# Reshaping a minibinder against a mussel protease domain

The target is a protein from Mytilus mussels that contains a ubiquitin-like protease family domain. Its binding site spans the N-terminal stretch, several strands, and helices and loops running toward the C-terminus.

Target sequence: MKNKIMKVCAADEIQQKLQTPPFGFITNTDPHQLPGRHWVACYVDENNILEIFDSYGNSPDALSPYITRYMNLFERTLFNHKRLQSSKTKVCGQYCLFYLMCRCRNYSQKEVIDIFNDDFERNDQFVYDFIEQRFHCCIHNTSVFNQICKCINKL

The starting binder is a helical, 89-residue miniprotein: MARKLTPEEREERREGREFFQEFKAVAQEFFGDDATDEEARQLAAAYFAIKFSDPKLGTYSESDDEYDEFIALFSPKGFERRRRRFFLD

Modelled complex:
Amino acid sequence: MKNKIMKVCAADEIQQKLQTPPFGFITNTDPHQLPGRHWVACYVDENNILEIFDSYGNSPDALSPYITRYMNLFERTLFNHKRLQSSKTKVCGQYCLFYLMCRCRNYSQKEVIDIFNDDFERNDQFVYDFIEQRFHCCIHNTSVFNQICKCINKL
Amino acid sequence: MARKLTPEEREERREGREFFQEFKAVAQEFFGDDATDEEARQLAAAYFAIKFSDPKLGTYSESDDEYDEFIALFSPKGFERRRRRFFLD
């Protein structure tokens, strides 16, 4: 399947209408007026089933009212219950990118979740390394980039 | 009306375009070998929105002019000029 990420958006910027599946996007739990808090991935498959991926395993009603409203457009929604991410890291965005990369490569939600175990710190390190190696943020090292990479993504 | 770029702005855009080639390769891994420049731009915007926890960064990929300004933010010189907004100490 060759569908692209449609958008990365604030919570209130989710398009509240049905679109031709399959597609994916990443949304924040904060609306556009706020600085941003937590990233969640959404994917709609060929059968028009909405998938919600949260690296903490929260139910959708704990994420944002805009996600709950979006769910009402679909007859079926799948979401993961298993917590993957430790409380000590800020890598939820990397989990979302990883999830959507795998979905674009036709791995199911179950197959993606099954990659991870209950060693949250090991899960975090795997996802961080997988994503950051590919995006190469540290290859363009200035002292500023290097300093930011150390502070934000220290594992 | 096109505005003349300063030498600093030209260098930031040059550095940003070199940096963009990394995102094109990632876009091909993400979306397949036929990934477009627009898909790469959207992926770059997504990555930086996530990296800096700022959803507004995910909206700069809509036109070539907006993209050039966006990518210049993350060139080494552009980022150094703006670092206080991203790293407070």

All structures and outcomes here are computed rather than measured, so real binding may differ. Each candidate adds swaps to the current lead, the best design so far, and is compared with it.

## The rim and the F135 patch

The first candidate combines F19Y and E39Q, and by the model's reckoning it binds more strongly than the start. Binder F19 rested against the target's H140, whereas Y19 only grazes C137. Q39 trades packing on the target's K4 for light contact with N3 and K4. The binder repositions, and these looser contacts don't explain the gain. Both swaps enter the lead.

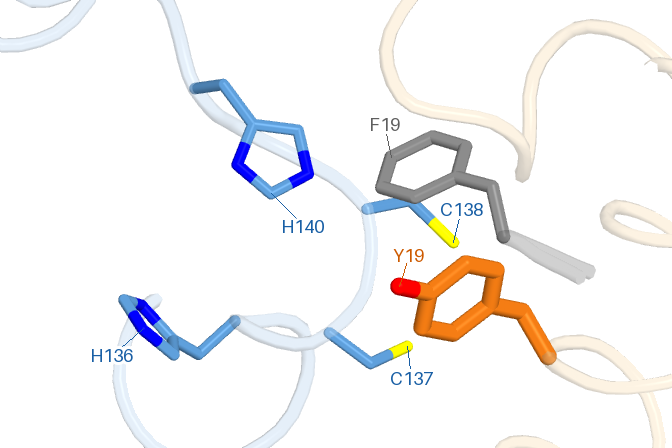
F19Y near the target's H136, C137, C138 and H140, with the old side chain gray, the new one orange and target residues blue. These views use one predicted model apiece and draw its polar contacts as dashes; only those that persist from model to model count as bonds in the text.

With Q39E and F79Y, predicted affinity stays level. The restored glutamate forms a salt bridge with the target's K2, and Y79 lies against the target's I139 as phenylalanine did. The charge pair brings no net benefit in this combination, so the lead stands.

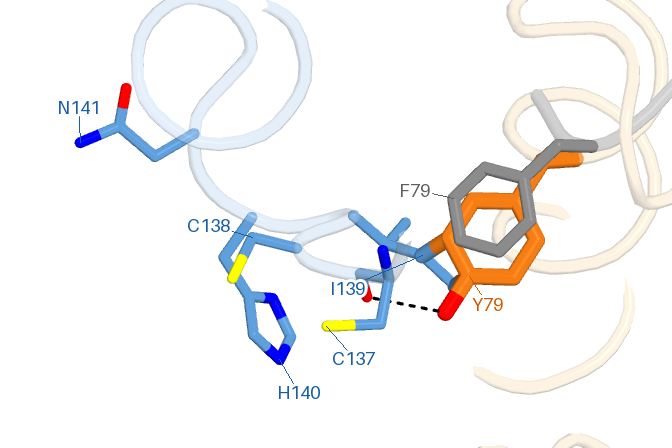
F79Y beside the target's C137 through N141.

With L43H and F79L, modelled binding weakens sharply. H43 keeps leucine's partners, the target's M6 and F135, but sets a polar ring against greasy side chains. L79 loses hold of the target's I139. Either could be costly, and both are dropped.

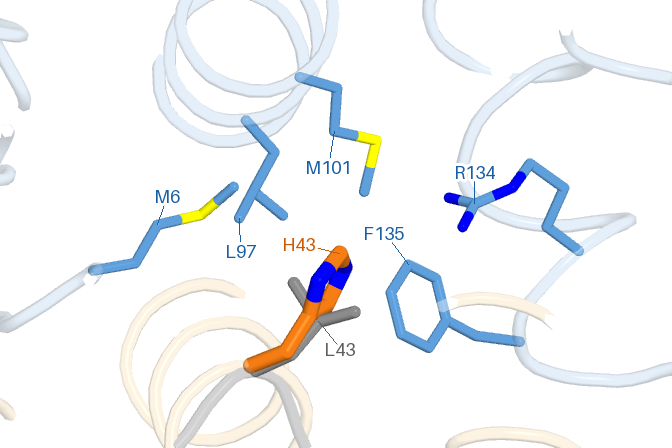
L43H among the target's M6, L97, M101, R134 and F135.

## The M101 patch and the charged edges

By the model's reckoning, the F30V variant is as good a binder as the current lead. F30 covers the target's M6, L100, M101 and C104, while the smaller valine reaches only M101 and C104. As the binder shifts, its Y19 and E22 gain hydrogen bonds to the target's F135 backbone and H136, which may compensate. F30 stays.

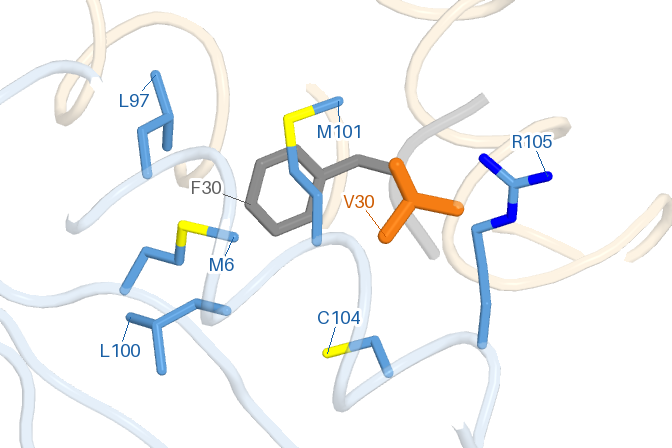
F30V facing the target's M6, L100, M101 and C104.

The computed affinity of the Q39D and R83S candidate stays about level. D39 gives up a faint touch on the target's N3 and K4, and S83 loses arginine's packing on N141. Neither contact seems essential, and the lead is unchanged.

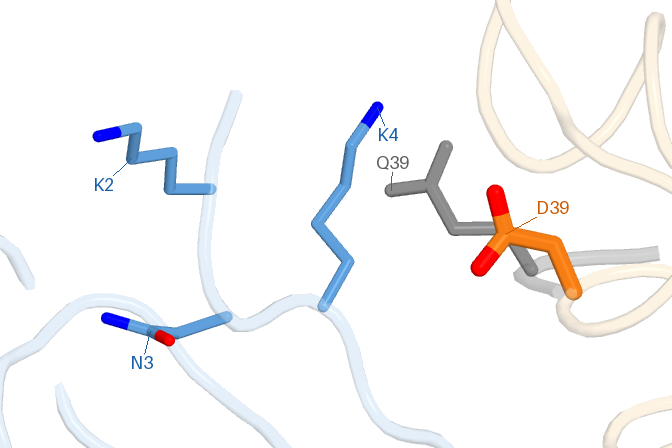
Q39D near the target's K2, N3 and K4.

With K51L and F79M, predicted binding holds steady. L51 forfeits the salt bridge to the target's E132, while the flexible M79 keeps I139 and adds F145. The extra nonpolar contact may offset the lost charge pair. Neither swap is kept.

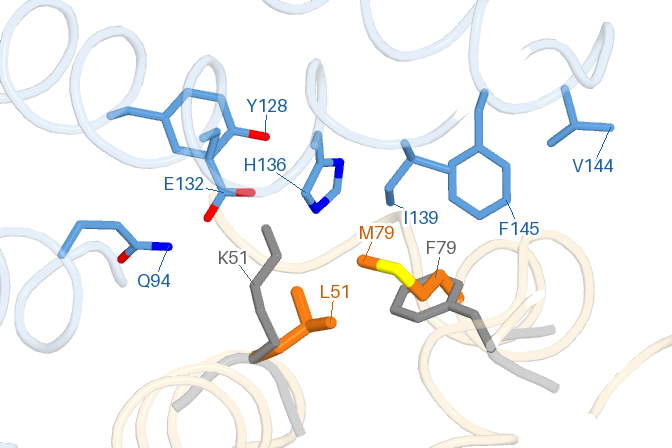
K51L and F79M, with target residues including E132, I139 and F145.

## Around V8, W39 and F135

The model rates the E22H, S53N and L57P candidate about equal to the current lead. H22 hydrogen-bonds to the target's R134 backbone and meets I139, where glutamate had no lasting partner. N53 replaces serine's glancing contacts with hydrogen bonds to the target's G36 backbone and W39. P57 newly reaches the target's V8, but binder P55 slips off C9 and W39. Gains and losses may cancel, and the lead stands.

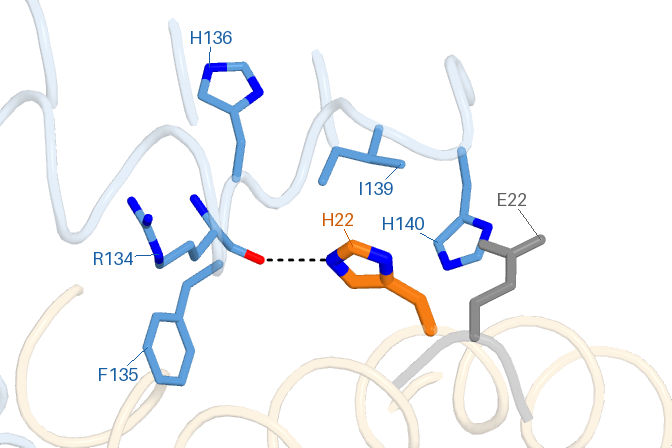
E22H near the target's R134, F135, H136 and I139, with the old binder laid onto the new pose.

The A46V variant's expected affinity is also level. Alanine merely brushes the target's M6, V8 and L97, whereas valine sits against M6, K7 and V8. There seems to be room for the larger side chain but little reward, so A46 remains.

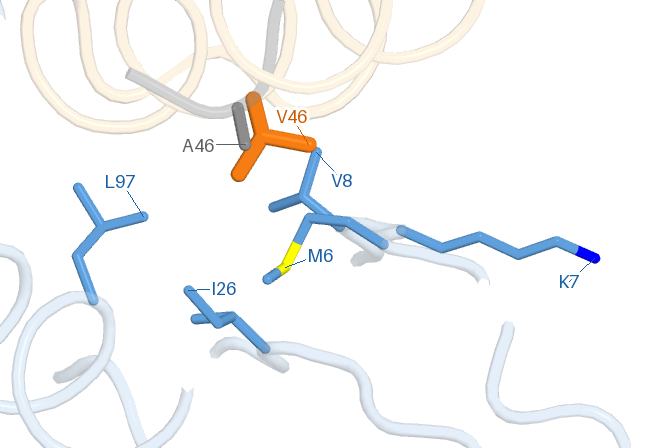
A46V beside the target's M6, K7, V8 and L97.

With Y47M, modelled binding holds steady. Methionine keeps the target's F135 but loses tyrosine's packing and hydrogen bond with E132. Binder F48 and K51 move onto F135 as F23, V26 and L43 leave it, suggesting that this ring can be covered in several ways. Y47 is retained.

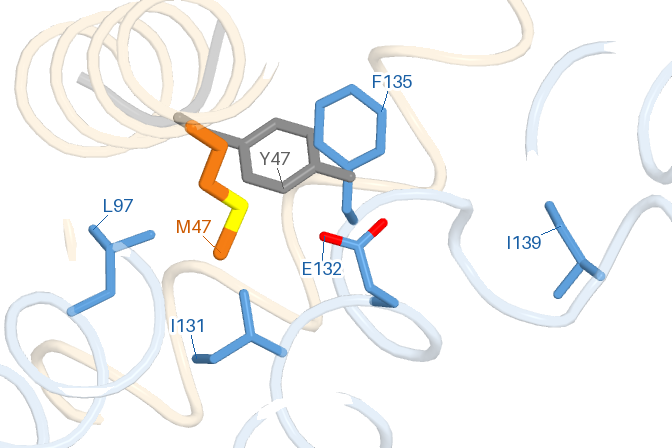
Y47M near the target's L97, E132 and F135.

By the model's reckoning, the L43Y, A49V and K51E candidate is a weaker binder. Y43 adds the target's M101 to M6 and F135, and V49 adds W39 to V8. However, E51 puts a negative charge beside the target's E132, where lysine made a salt bridge. Repulsion is a plausible cause, as is crowding by the larger side chains. All three are discarded.

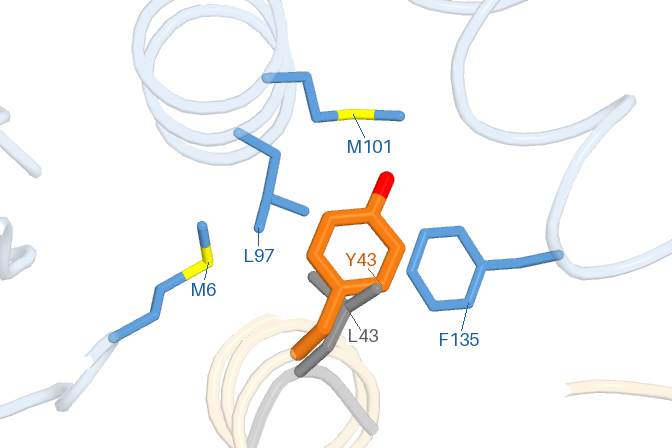
L43Y among the target's M6, L97, M101 and F135.

Predicted affinity sinks below the lead's with L43F and F79V. F43 still meets the target's M6 and F135, but V79 no longer reaches I139, and binder F30 leaves L100 and C104. Both candidates that lose the I139 contact at position 79 fare poorly, yet both also replace L43, so the causes cannot be separated. The lead keeps L43 and F79.

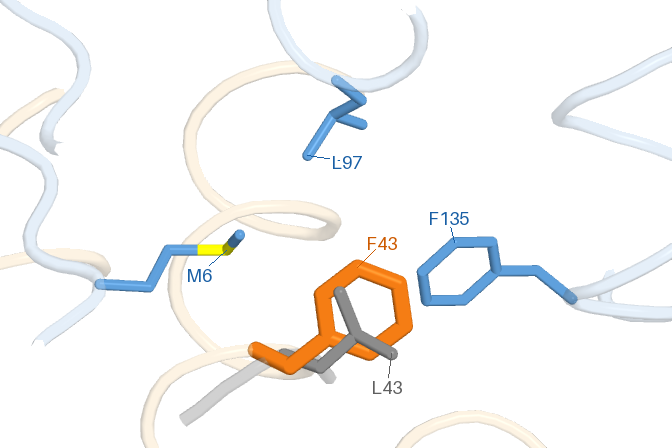
L43F against the target's M6, L97 and F135.

## Helices 1 and 2 along the site

With F30Y and Q42H, computed binding weakens. Y30 hydrogen-bonds to the target's R134 and lies against M101 and R105, abandoning M6, L100 and C104. H42 settles on the target's I5 and K7, where glutamine only skimmed the N-terminal stretch. Since valine was tolerated at position 30, the hydroxyl may be the trouble, drawing the ring toward polar partners, though H42 could contribute. Neither is kept.

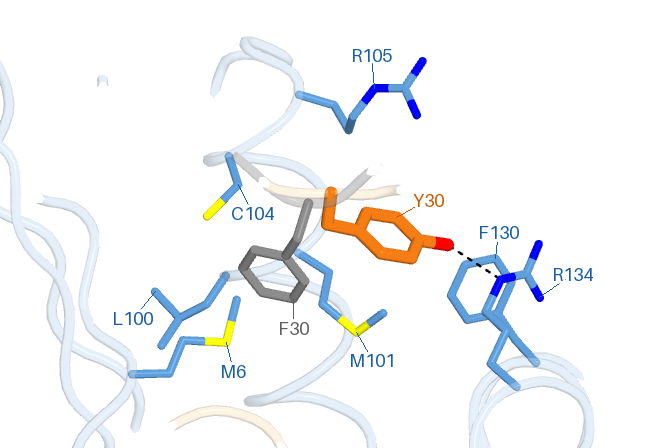
F30Y with the target's M6, L100, M101, C104, R105 and R134.

By the model's reckoning, the E22H, S53N and Y67F candidate binds more strongly than the current lead. H22 again hydrogen-bonds to the target's R134 backbone, now resting on H136. N53 bonds to the target's P35 and G36 backbone and to W39, which suits an amide better able to reach them than serine's short hydroxyl. Position 67 has no stable target contact before or after. The same H22 and N53 brought no gain alongside L57P, so either proline masked a benefit or F67 helps indirectly. All three swaps join the lead.

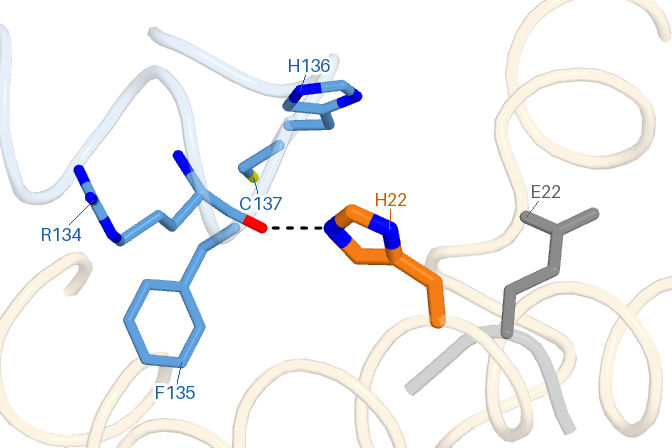
E22H beside the target's R134, F135, H136 and C137.

Expected affinity stays level with Y19I and I50V. In this lead, Y19 hydrogen-bonds to the target's F135 backbone, and isoleucine exchanges that for packing on I139 and V144. V50 keeps isoleucine's partners, the target's I26, W39, G93 and L97, so this nonpolar pocket appears to accept either branched side chain. The lead stands.

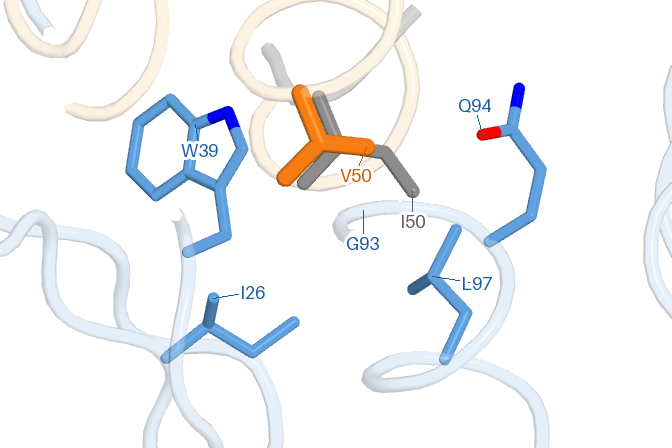
I50V among the target's I26, W39, G93 and L97.

With E29K and Q39I, predicted binding weakens. E29 forms a salt bridge with the target's R134 and a backbone hydrogen bond with R105, and lysine keeps neither. I39, like glutamine, only grazes the target's N-terminal loop. Reversing the charge near these arginines is the likelier cause, although it is not isolated. Both swaps are dropped.

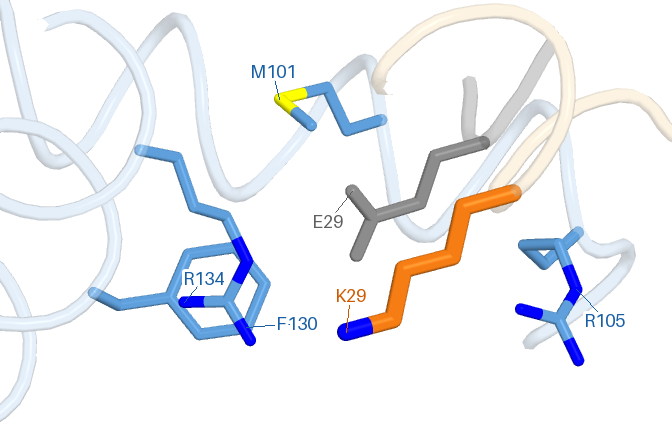
E29K near the target's M101, R105 and R134.

## Helix 4 and the target's C-terminal stretch

The model makes the F30H, L43M and F74L candidate a far weaker binder. Of the target's M6, L100, M101 and C104, the polar H30 retains only M101. M43 keeps the target's F135 and adds M6. L74 scarcely reaches the target's F145, where phenylalanine covered both I139 and F145. Thinning two hydrophobic patches at once may explain the large drop, and the lead is unchanged.

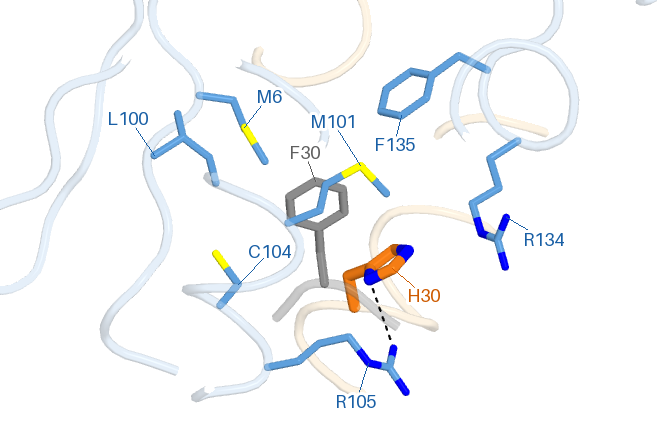
F30H facing the target's M6, L100, M101 and C104.

The L73I variant's predicted affinity rises above the current lead's. Both side chains rest on the target's I152, and elsewhere binder F30 gains the target's I5. Isoleucine branches closer to the backbone and may fit more snugly, but the contacts say little about why. The gain belongs to this lone swap, which is kept.

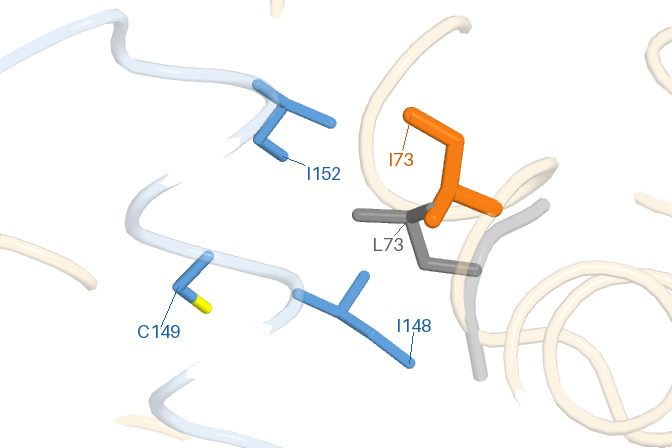
L73I beside the target's I148, C149 and I152.

## The whole interface

The best design carries F19Y, E22H, E39Q, S53N, Y67F and L73I. It is predicted to bind far better than the start, with a confidently modelled interface.

Final sequence: MARKLTPEEREERREGREYFQHFKAVAQEFFGDDATDEQARQLAAAYFAIKFNDPKLGTYSESDDEFDEFIAIFSPKGFERRRRRFFLD

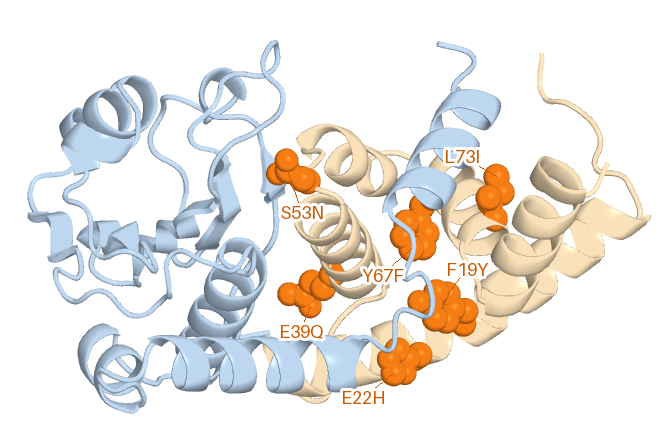
The final complex, with the target pale blue, the binder pale orange and the side chains that differ from the start as orange spheres.

The predictions favor broad nonpolar coverage of this target. Binder F23, V26, L43 and Y47 surround the target's F135, F30 covers the M101 patch, and I50 occupies the pocket beside W39. Valine is tolerated at 30 and 50, and methionine at 47. Along the target's C-terminal stretch, the predictions favor aromatic F52 and F74, isoleucine at 73, and a side chain at 79 that reaches I139, such as phenylalanine, tyrosine or methionine.

At the edges, they favor an acidic residue at binder position 29 for the target's R134, with H22 and N53 supplying hydrogen bonds to the target's backbone. The salt bridge from binder K51 appears dispensable, and position 39 accepts glutamine or an acid.

The swaps to avoid are polar rings at binder position 30, replacements for L43, smaller aliphatic residues that lose contact at 74 or 79, and charge reversals at 29 or 51. Each appears only in combination with other swaps, so these cautions are inferences from the predictions.